Fitting a minibinder to a diatom glutaredoxin domain

The surface covered by this binder was a patch of loops and neighbouring helices on a glutaredoxin domain-containing protein from Bacillariophyta, the diatoms. It was largely polar and rich in arginine, with an exposed methionine, proline and tyrosine along one side.

Target sequence: MTEKIFIVLVSKGVSDRTQREHQRRASLILESKNIPYVTVDGMDPEQRVRRNKLFEISGRRGQYPQFFFQLPDETITFLGGFETLEILNDTTTMSEEQTSQCYPELQTWEQTFGDVVPAFSS

Starting design, a 66-residue minibinder: GAAEPRRQLRAILARFSPEDIERFVELREMDKAGLEENFTLYEEELYYSLGNQVAPYRPYFLAYIQ

Predicted starting complex, target first:
């Protein structure tokens, strides 16, 4: 059981209307589930290096939103895009058996987010 | 057939404003001229966002912008 930080890559100035809507919906999902997260804004010049590192990890340059975990050893792993978050959220109304039958390779919401901690103590 | 890729391309382009599509075409010309280091952060994001989405439909996109 390893504590991890959830990172959300967004862009305040994203041009794609669908991605803009997905960013808004992602905020609503995460807030409703009380998941703490750190935001990296692709339009913030001071975060350009961090943004570019995240794009290299995911291989999805110019796409928003994207979701990552940072582990205690500072390794960053890619979780997915909005489609991943939406599916995980939808499965929270399903039993673990139903989820395994419908999405056999998908971890549950608790398996995915249960170890997430705030970047700073609240 | 050829109608399916054109439909998918138009669906992608409908997600962007006409102004951003026009800017993207200009950015493509700037990139060809070796001027991509002059892109603003906004232009950089537009270039890669729309560019990556139209890349599978490149021949259709090139025909569209003529």
């Amino acid at each position: 059981m390893t504590e991890k930080i959830f990172i959300v890559l967004v862009s305040k100035g994203v041009s794609d209307r669908t991605q803009r809507e997905h960013q808004r919906r992602a905020s609503l999902i995460l807030e409703s589930k009380n998941i703490p997260y750190v935001t990296v804004d692709g339009m913030d010049p001071e975060q350009r290096v961090r943004r570019n590192k995240l794009f290299e990890i995911s291989g999805r340059r110019g796409q928003y939103p994207q979701f990552f975990f940072q582990l205690p050893d500072e390794t960053i792993t890619f979780l997915g895009g909005f489609e991943t978050l939406e599916i995980l959220n939808d499965t929270t109304t399903m039993s673990e058996e139903q989820t395994s039958q419908c999405y056999p390779e998908l971890q549950t919401w608790e398996q995915t987010f249960g170890d997430v901690v705030p970047a700073f103590s609240s | 057939g050829a109608a399916e890729p054109r439909r998918q391309l138009r669906a992608i382009l409908a997600r962007f404003s006409p102004e951003d599509i026009e800017r993207f075409v200009e950015l493509r010309e700037m990139d060809k001229a070796g001027l991509e280091e002059n892109f603003t952060l906004y232009e950089e994001e537009l270039y890669y966002s729309l560019g990556n989405q139209v890349a599978p439909y490149r021949p259709y996109f090139l025909a569209y912008i003529q």

The binder met this surface in two places. The end of its first helix and the following loop lay against target residues S15 to T18, while its third helix ran from target M43 and P45 across to R61, G62 and Y64. All structures and outcomes here came from computation, with no assay behind them. Each candidate carried one binder mutation and was compared with the running best, initially the starting design.

1. The predicted verdict on L41F was greatly reduced binding. Binder L41, in the third helix, had rested against target M43, P45 and R48. With phenylalanine there, the binder could not be placed reliably, perhaps because a broad, rigid ring fitted this spot poorly.

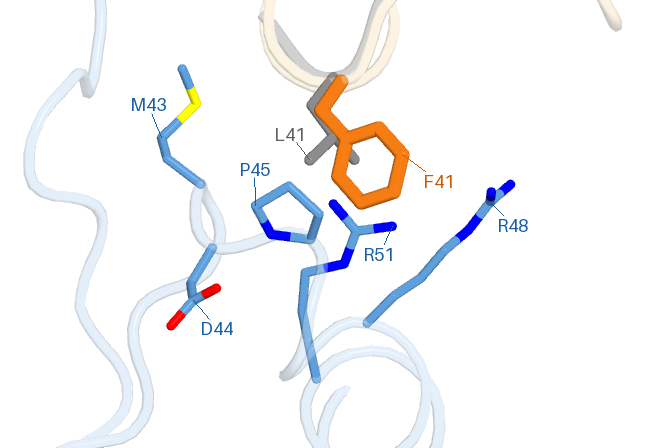
L41F near target M43, P45 and R48, with the old side chain in gray, the new one in orange and target residues in blue. Here and below, any dashes link polar atoms that lie close in one sampled model; the description keeps to bonds found in a majority of the models.

2. For R15F, the computed binding verdict was much worse. Binder R15, at the end of the first helix, had formed a salt bridge with target D16, leaned on D16 and T18, and shared a backbone hydrogen bond with R17. Phenylalanine offers bulk but no charge to pair with D16, which may be why no dependable complex emerged.

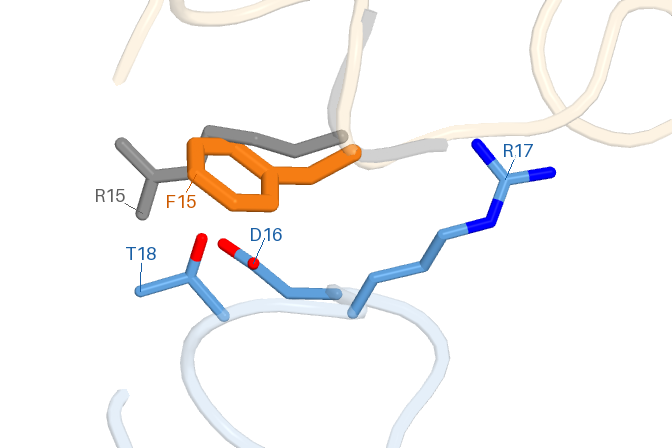
R15F laid onto the earlier design's pose, beside target D16, R17 and T18.

3. The binder bearing R15N was predicted to fall far short of the running best. Asparagine can donate hydrogen bonds, but it is short and neutral, and the binder's position became uncertain. Polarity alone apparently could not replace arginine's pairing with target D16.

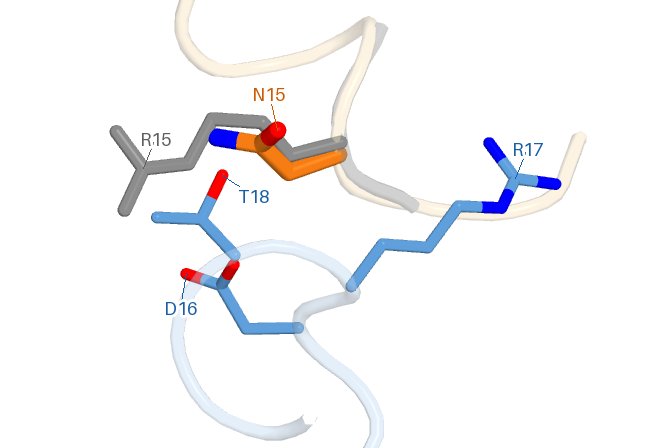
R15N near target D16, R17 and T18, overlaid on the earlier design's pose.

4. The verdict on E45V was a steep drop in predicted binding. Binder E45, in the third helix, had hydrogen-bonded to target S11 and Y64 while lying against M43 and Y64. Valine's side chain cannot make those bonds and is less comfortable in a helix. Either could explain why the model found no convincing arrangement.

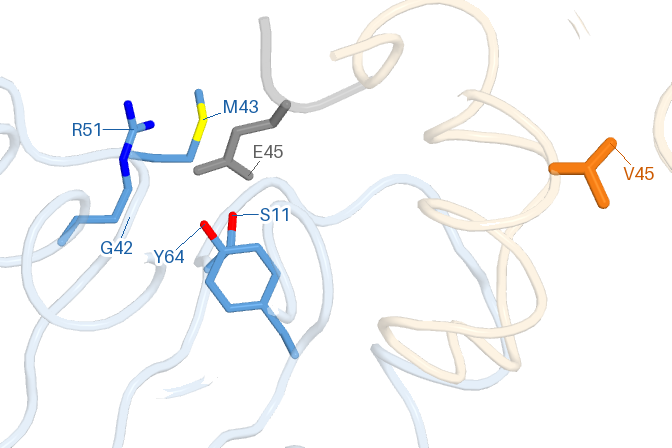
E45V superimposed on the earlier design's pose, with target S11, M43, R51 and Y64.

5. With L41M, modelled binding held about steady. Methionine touched target M43, P45 and R48, just as leucine had. A flexible hydrophobic chain of similar size seemed to do the same job, and with no clear gain, leucine stayed.

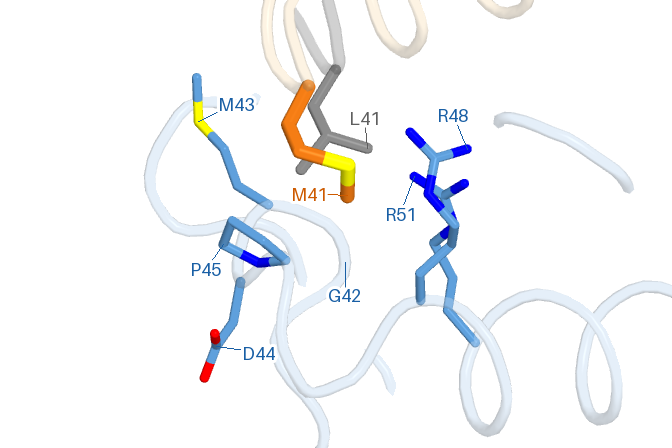
L41M beside target M43, P45 and R48.

6. The binder bearing F16Y underperformed the running best in the prediction. Binder F16, in the loop after the first helix, had sat against target S15 and D16. Tyrosine adds only a hydroxyl, yet the placement became unreliable, leaving no trustworthy contacts to explain the loss.

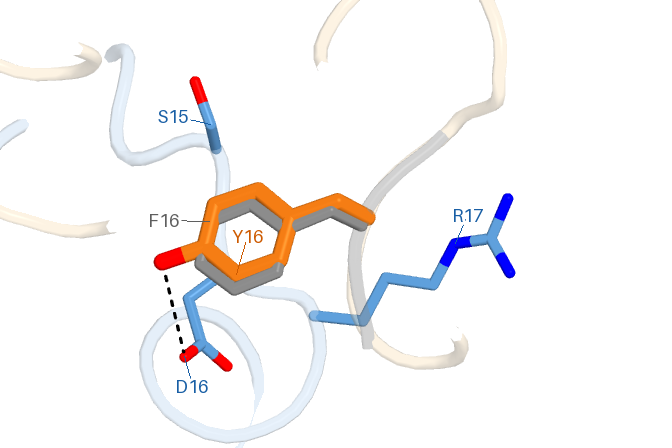
F16Y next to target S15, D16 and R17.

7. The computed verdict on F16M was sharply reduced binding. Methionine kept the position hydrophobic, but the complex was no longer well defined. The flat, rigid ring of phenylalanine may have supported target S15 and D16, or shaped the binder's own loop, in a way a flexible chain could not.

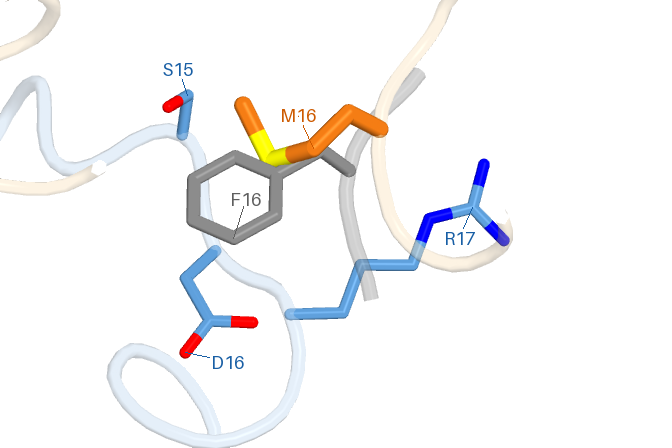
F16M with target S15, D16 and R17.

8. For E44M, the binding prediction was far worse. Binder E44, in the third helix, had formed salt bridges with target R48, R51 and R61. Methionine has a similar reach but nothing to balance that concentrated positive charge, a likely reason the binder found no settled position.

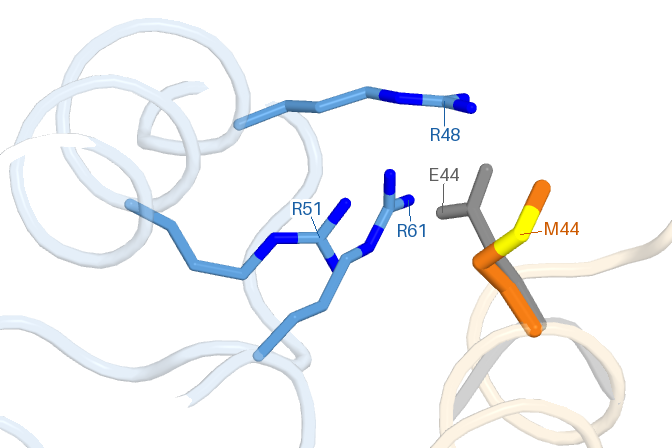
E44M placed on the earlier design's pose, facing target R48, R51 and R61.

9. The binder bearing Y42L was expected to bind much more weakly than the running best. Binder Y42, in the third helix, had only grazed target G13, S15 and M43, yet the leucine version could not be positioned with any certainty. Such light contacts do not explain so large a loss, though the ring may have helped support the binder's fold.

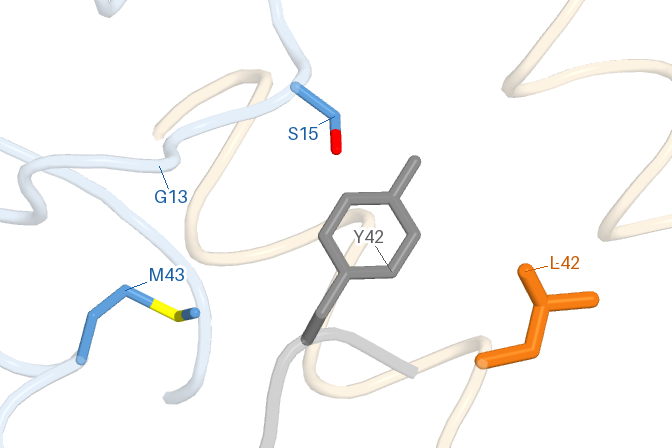
Y42L laid over the earlier design's pose, near target G13, S15 and M43.

10. The predicted verdict on E45D was greatly improved binding. Aspartate, one carbon shorter, gave up the hydrogen bond to target S11 but formed a salt bridge with R51, while keeping the bond to Y64 and the packing against M43 and Y64. Elsewhere, binder R15 gained a hydrogen bond to target T18 and binder Y42 settled against target S15, while binder S49 lost its packing against target G62. Unlike valine, aspartate preserved the carboxylate, and its shorter reach may have let the helix seat better. This candidate became the running best.

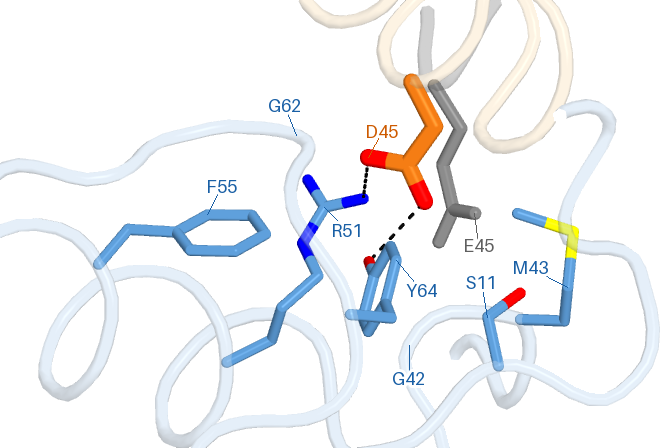
E45D among target S11, M43, R51 and Y64.

11. For R15D, made with D45 now in place, computed binding worsened greatly. Arginine had been bonding to both D16 and T18 of the target, and its replacement left no credible model of the complex. Aspartate would put a negative charge beside target D16, probably turning attraction into repulsion.

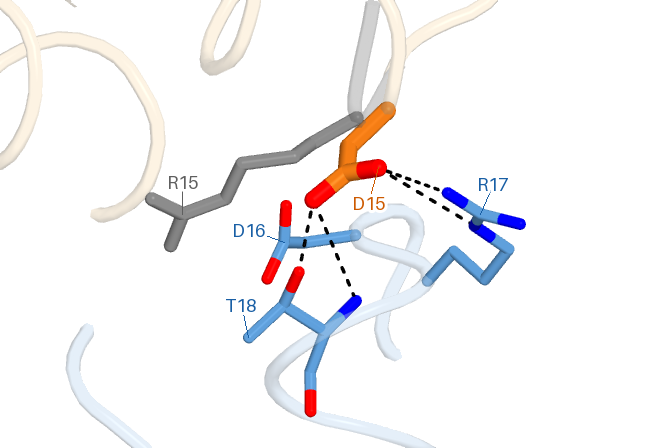
R15D beside target D16, R17 and T18.

12. The binder bearing F16L fell far behind the running best in predicted binding. With leucine replacing the ring that had lain against target S15 and D16, the binder's placement was doubtful. As with methionine, hydrophobicity without an aromatic shape seemed insufficient.

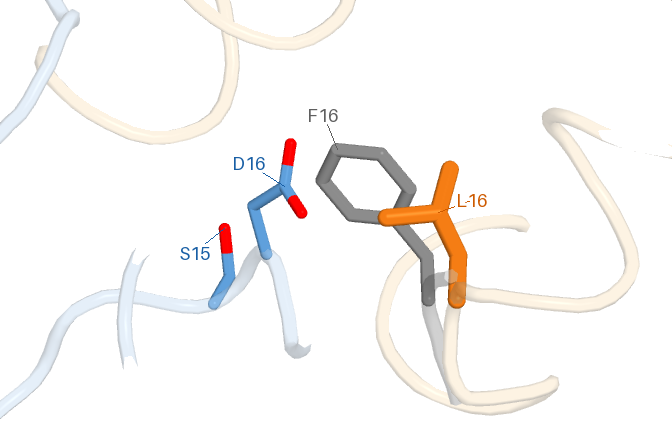
F16L overlaid on the earlier design's pose, with target S15 and D16.

13. The modelled verdict on L46T was heavily reduced binding. Binder L46, in the third helix, had only brushed target S15, and threonine actually made a hydrogen bond to it. The contacts therefore do not account for the loss. A small, polar, beta-branched residue may have weakened the helix or its packing within the binder.

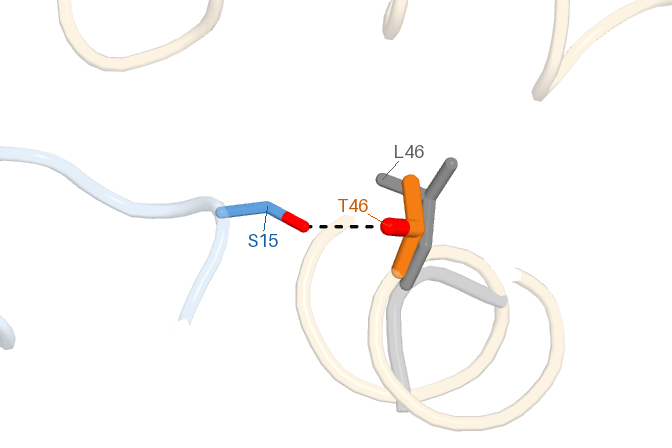
L46T next to target S15.

14. With A14L, the predicted binding verdict was essentially unchanged. In the running best, binder A14 in the first helix made only glancing contact with target R17. Leucine showed a hydrogen bond to R17, but through the backbone, as alanine had in the starting design. The larger side chain appeared to add nothing, and alanine was retained.

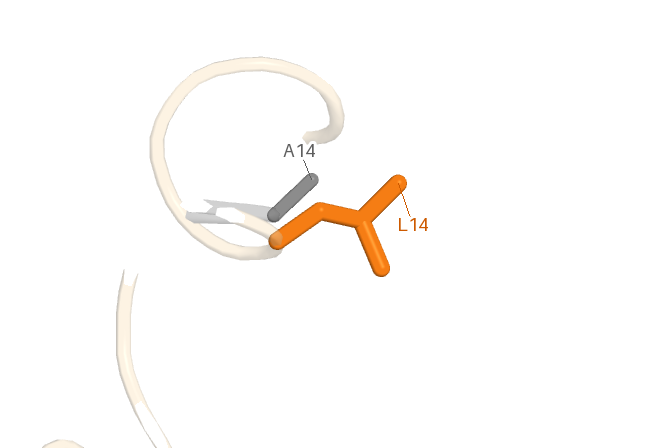
A14L, with no target residue close enough to be drawn.

15. The binder bearing L41E was computed to perform far below the running best. Although target R48 was nearby, glutamate yielded no reliable complex. Leucine had also covered target M43 and P45, and a carboxylate is probably a poor partner for those nonpolar side chains.

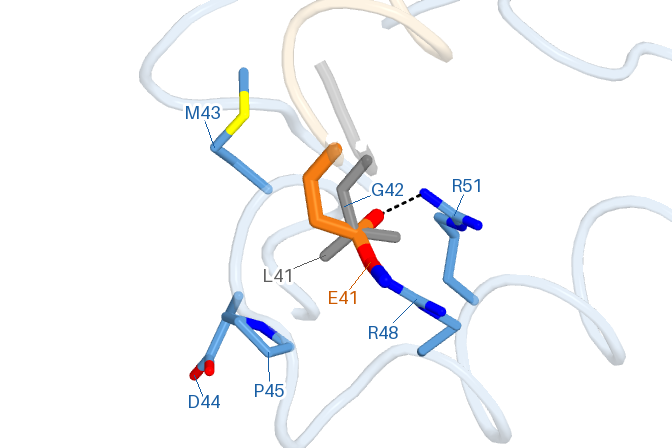
L41E near target M43, P45 and R48.

16. The verdict on R15Q was much weaker predicted binding. Glutamine reaches farther than asparagine and can hydrogen-bond, but the binder's position was again unresolved. Every replacement tried here removed the positive charge, which points to the salt bridge with target D16, although arginine's length could also have mattered.

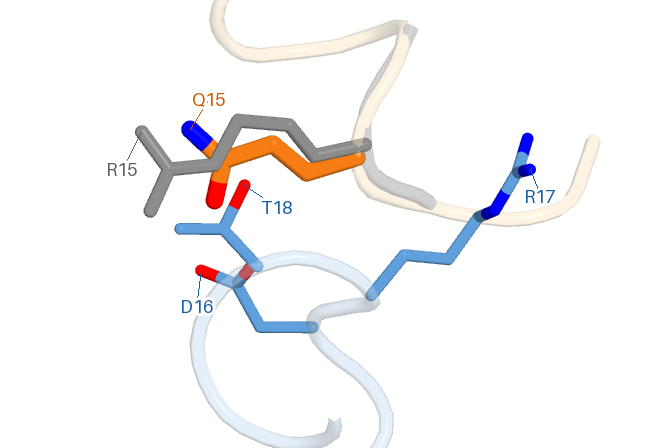
R15Q superimposed on the earlier design's pose, beside target D16, R17 and T18.

17. For F16Y, this time alongside D45, predicted binding worsened. Tyrosine kept the ring's contacts with target S15 and D16 and added a hydrogen bond to D16. That bond may not have repaid the cost of taking polar groups out of water. Still, both tyrosine candidates lost less than the methionine and leucine versions, consistent with a preference for a ring.

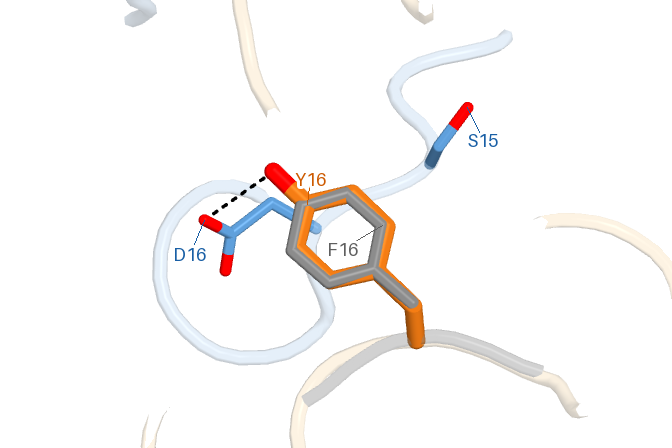
F16Y against target S15 and D16.

18. The binder bearing S49N outperformed the running best in the prediction. Binder S49, in the third helix, had hydrogen-bonded to the backbone of target G62. Asparagine kept that bond and added others to the backbone of target D16, to Q19 and, through a backbone interaction, to Q63. Its longer amide seemed to tie the two stretches of the target together. Binder Q53 also gained packing and a hydrogen bond with target Q63, and binder D45 recovered the bond to target S11. In exchange, binder R15, L41 and Y42 lost their respective bond to T18, packing on M43 and packing on S15 of the target. The mutation was kept.

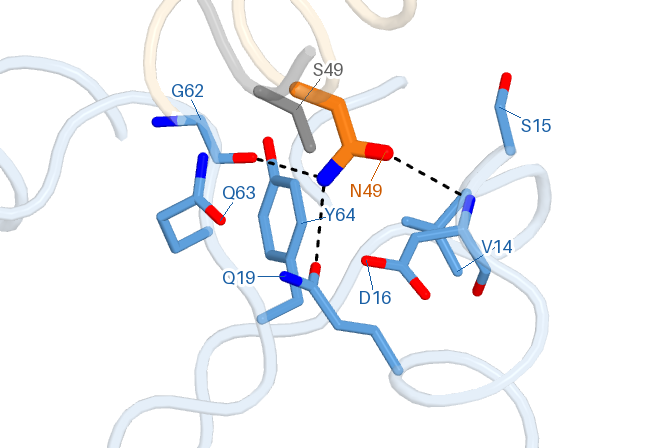
S49N among target D16, Q19, G62 and Q63.

The best design overall was E45D/S49N, with a confidently modelled interface and far better predicted binding than the start.

Final sequence: GAAEPRRQLRAILARFSPEDIERFVELREMDKAGLEENFTLYEEDLYYNLGNQVAPYRPYFLAYIQ

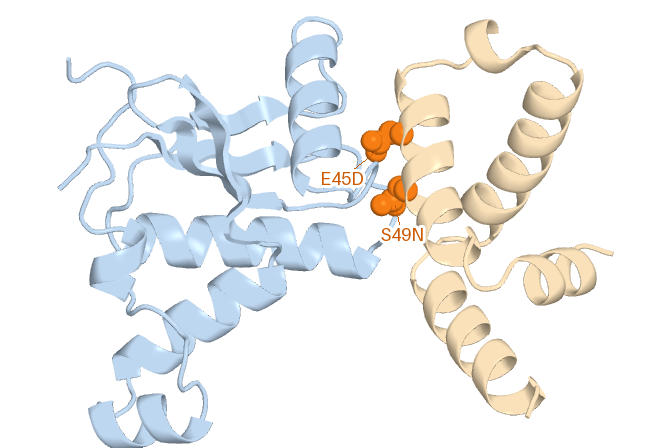
The whole final complex, with the target in pale blue, the binder in pale orange and the changed side chains, D45 and N49, as orange spheres.

For this target, the predictions favored a third helix rich in well-placed polar groups. They favored glutamate at binder position 44, facing target R48, R51 and R61, and aspartate at 45, bonding to target S11 and Y64. The salt bridge from D45 to target R51 did not appear in the final model, so the advantage of aspartate may lie more in its fit. At binder position 49, asparagine was preferred, bridging target D16 and Q19 to G62 and Q63. Binder Y48, N52 and Q53 also contacted the target around R61, Q63 and D16, but were never varied.

At the other contact area, the predictions favored arginine at binder position 15 to pair with target D16, and phenylalanine at 16 against target S15 and D16. Binder position 41 suited leucine or methionine beside target P45, and position 14 accepted alanine or leucine. The computed results argued against removing the charges at binder positions 15, 44 and 45, putting a ring or an acid at 41, or replacing the plain ring at 16. They also favored keeping binder Y42 and L46 despite their light contacts, and showed that an extra hydrogen bond did not by itself mean better predicted binding.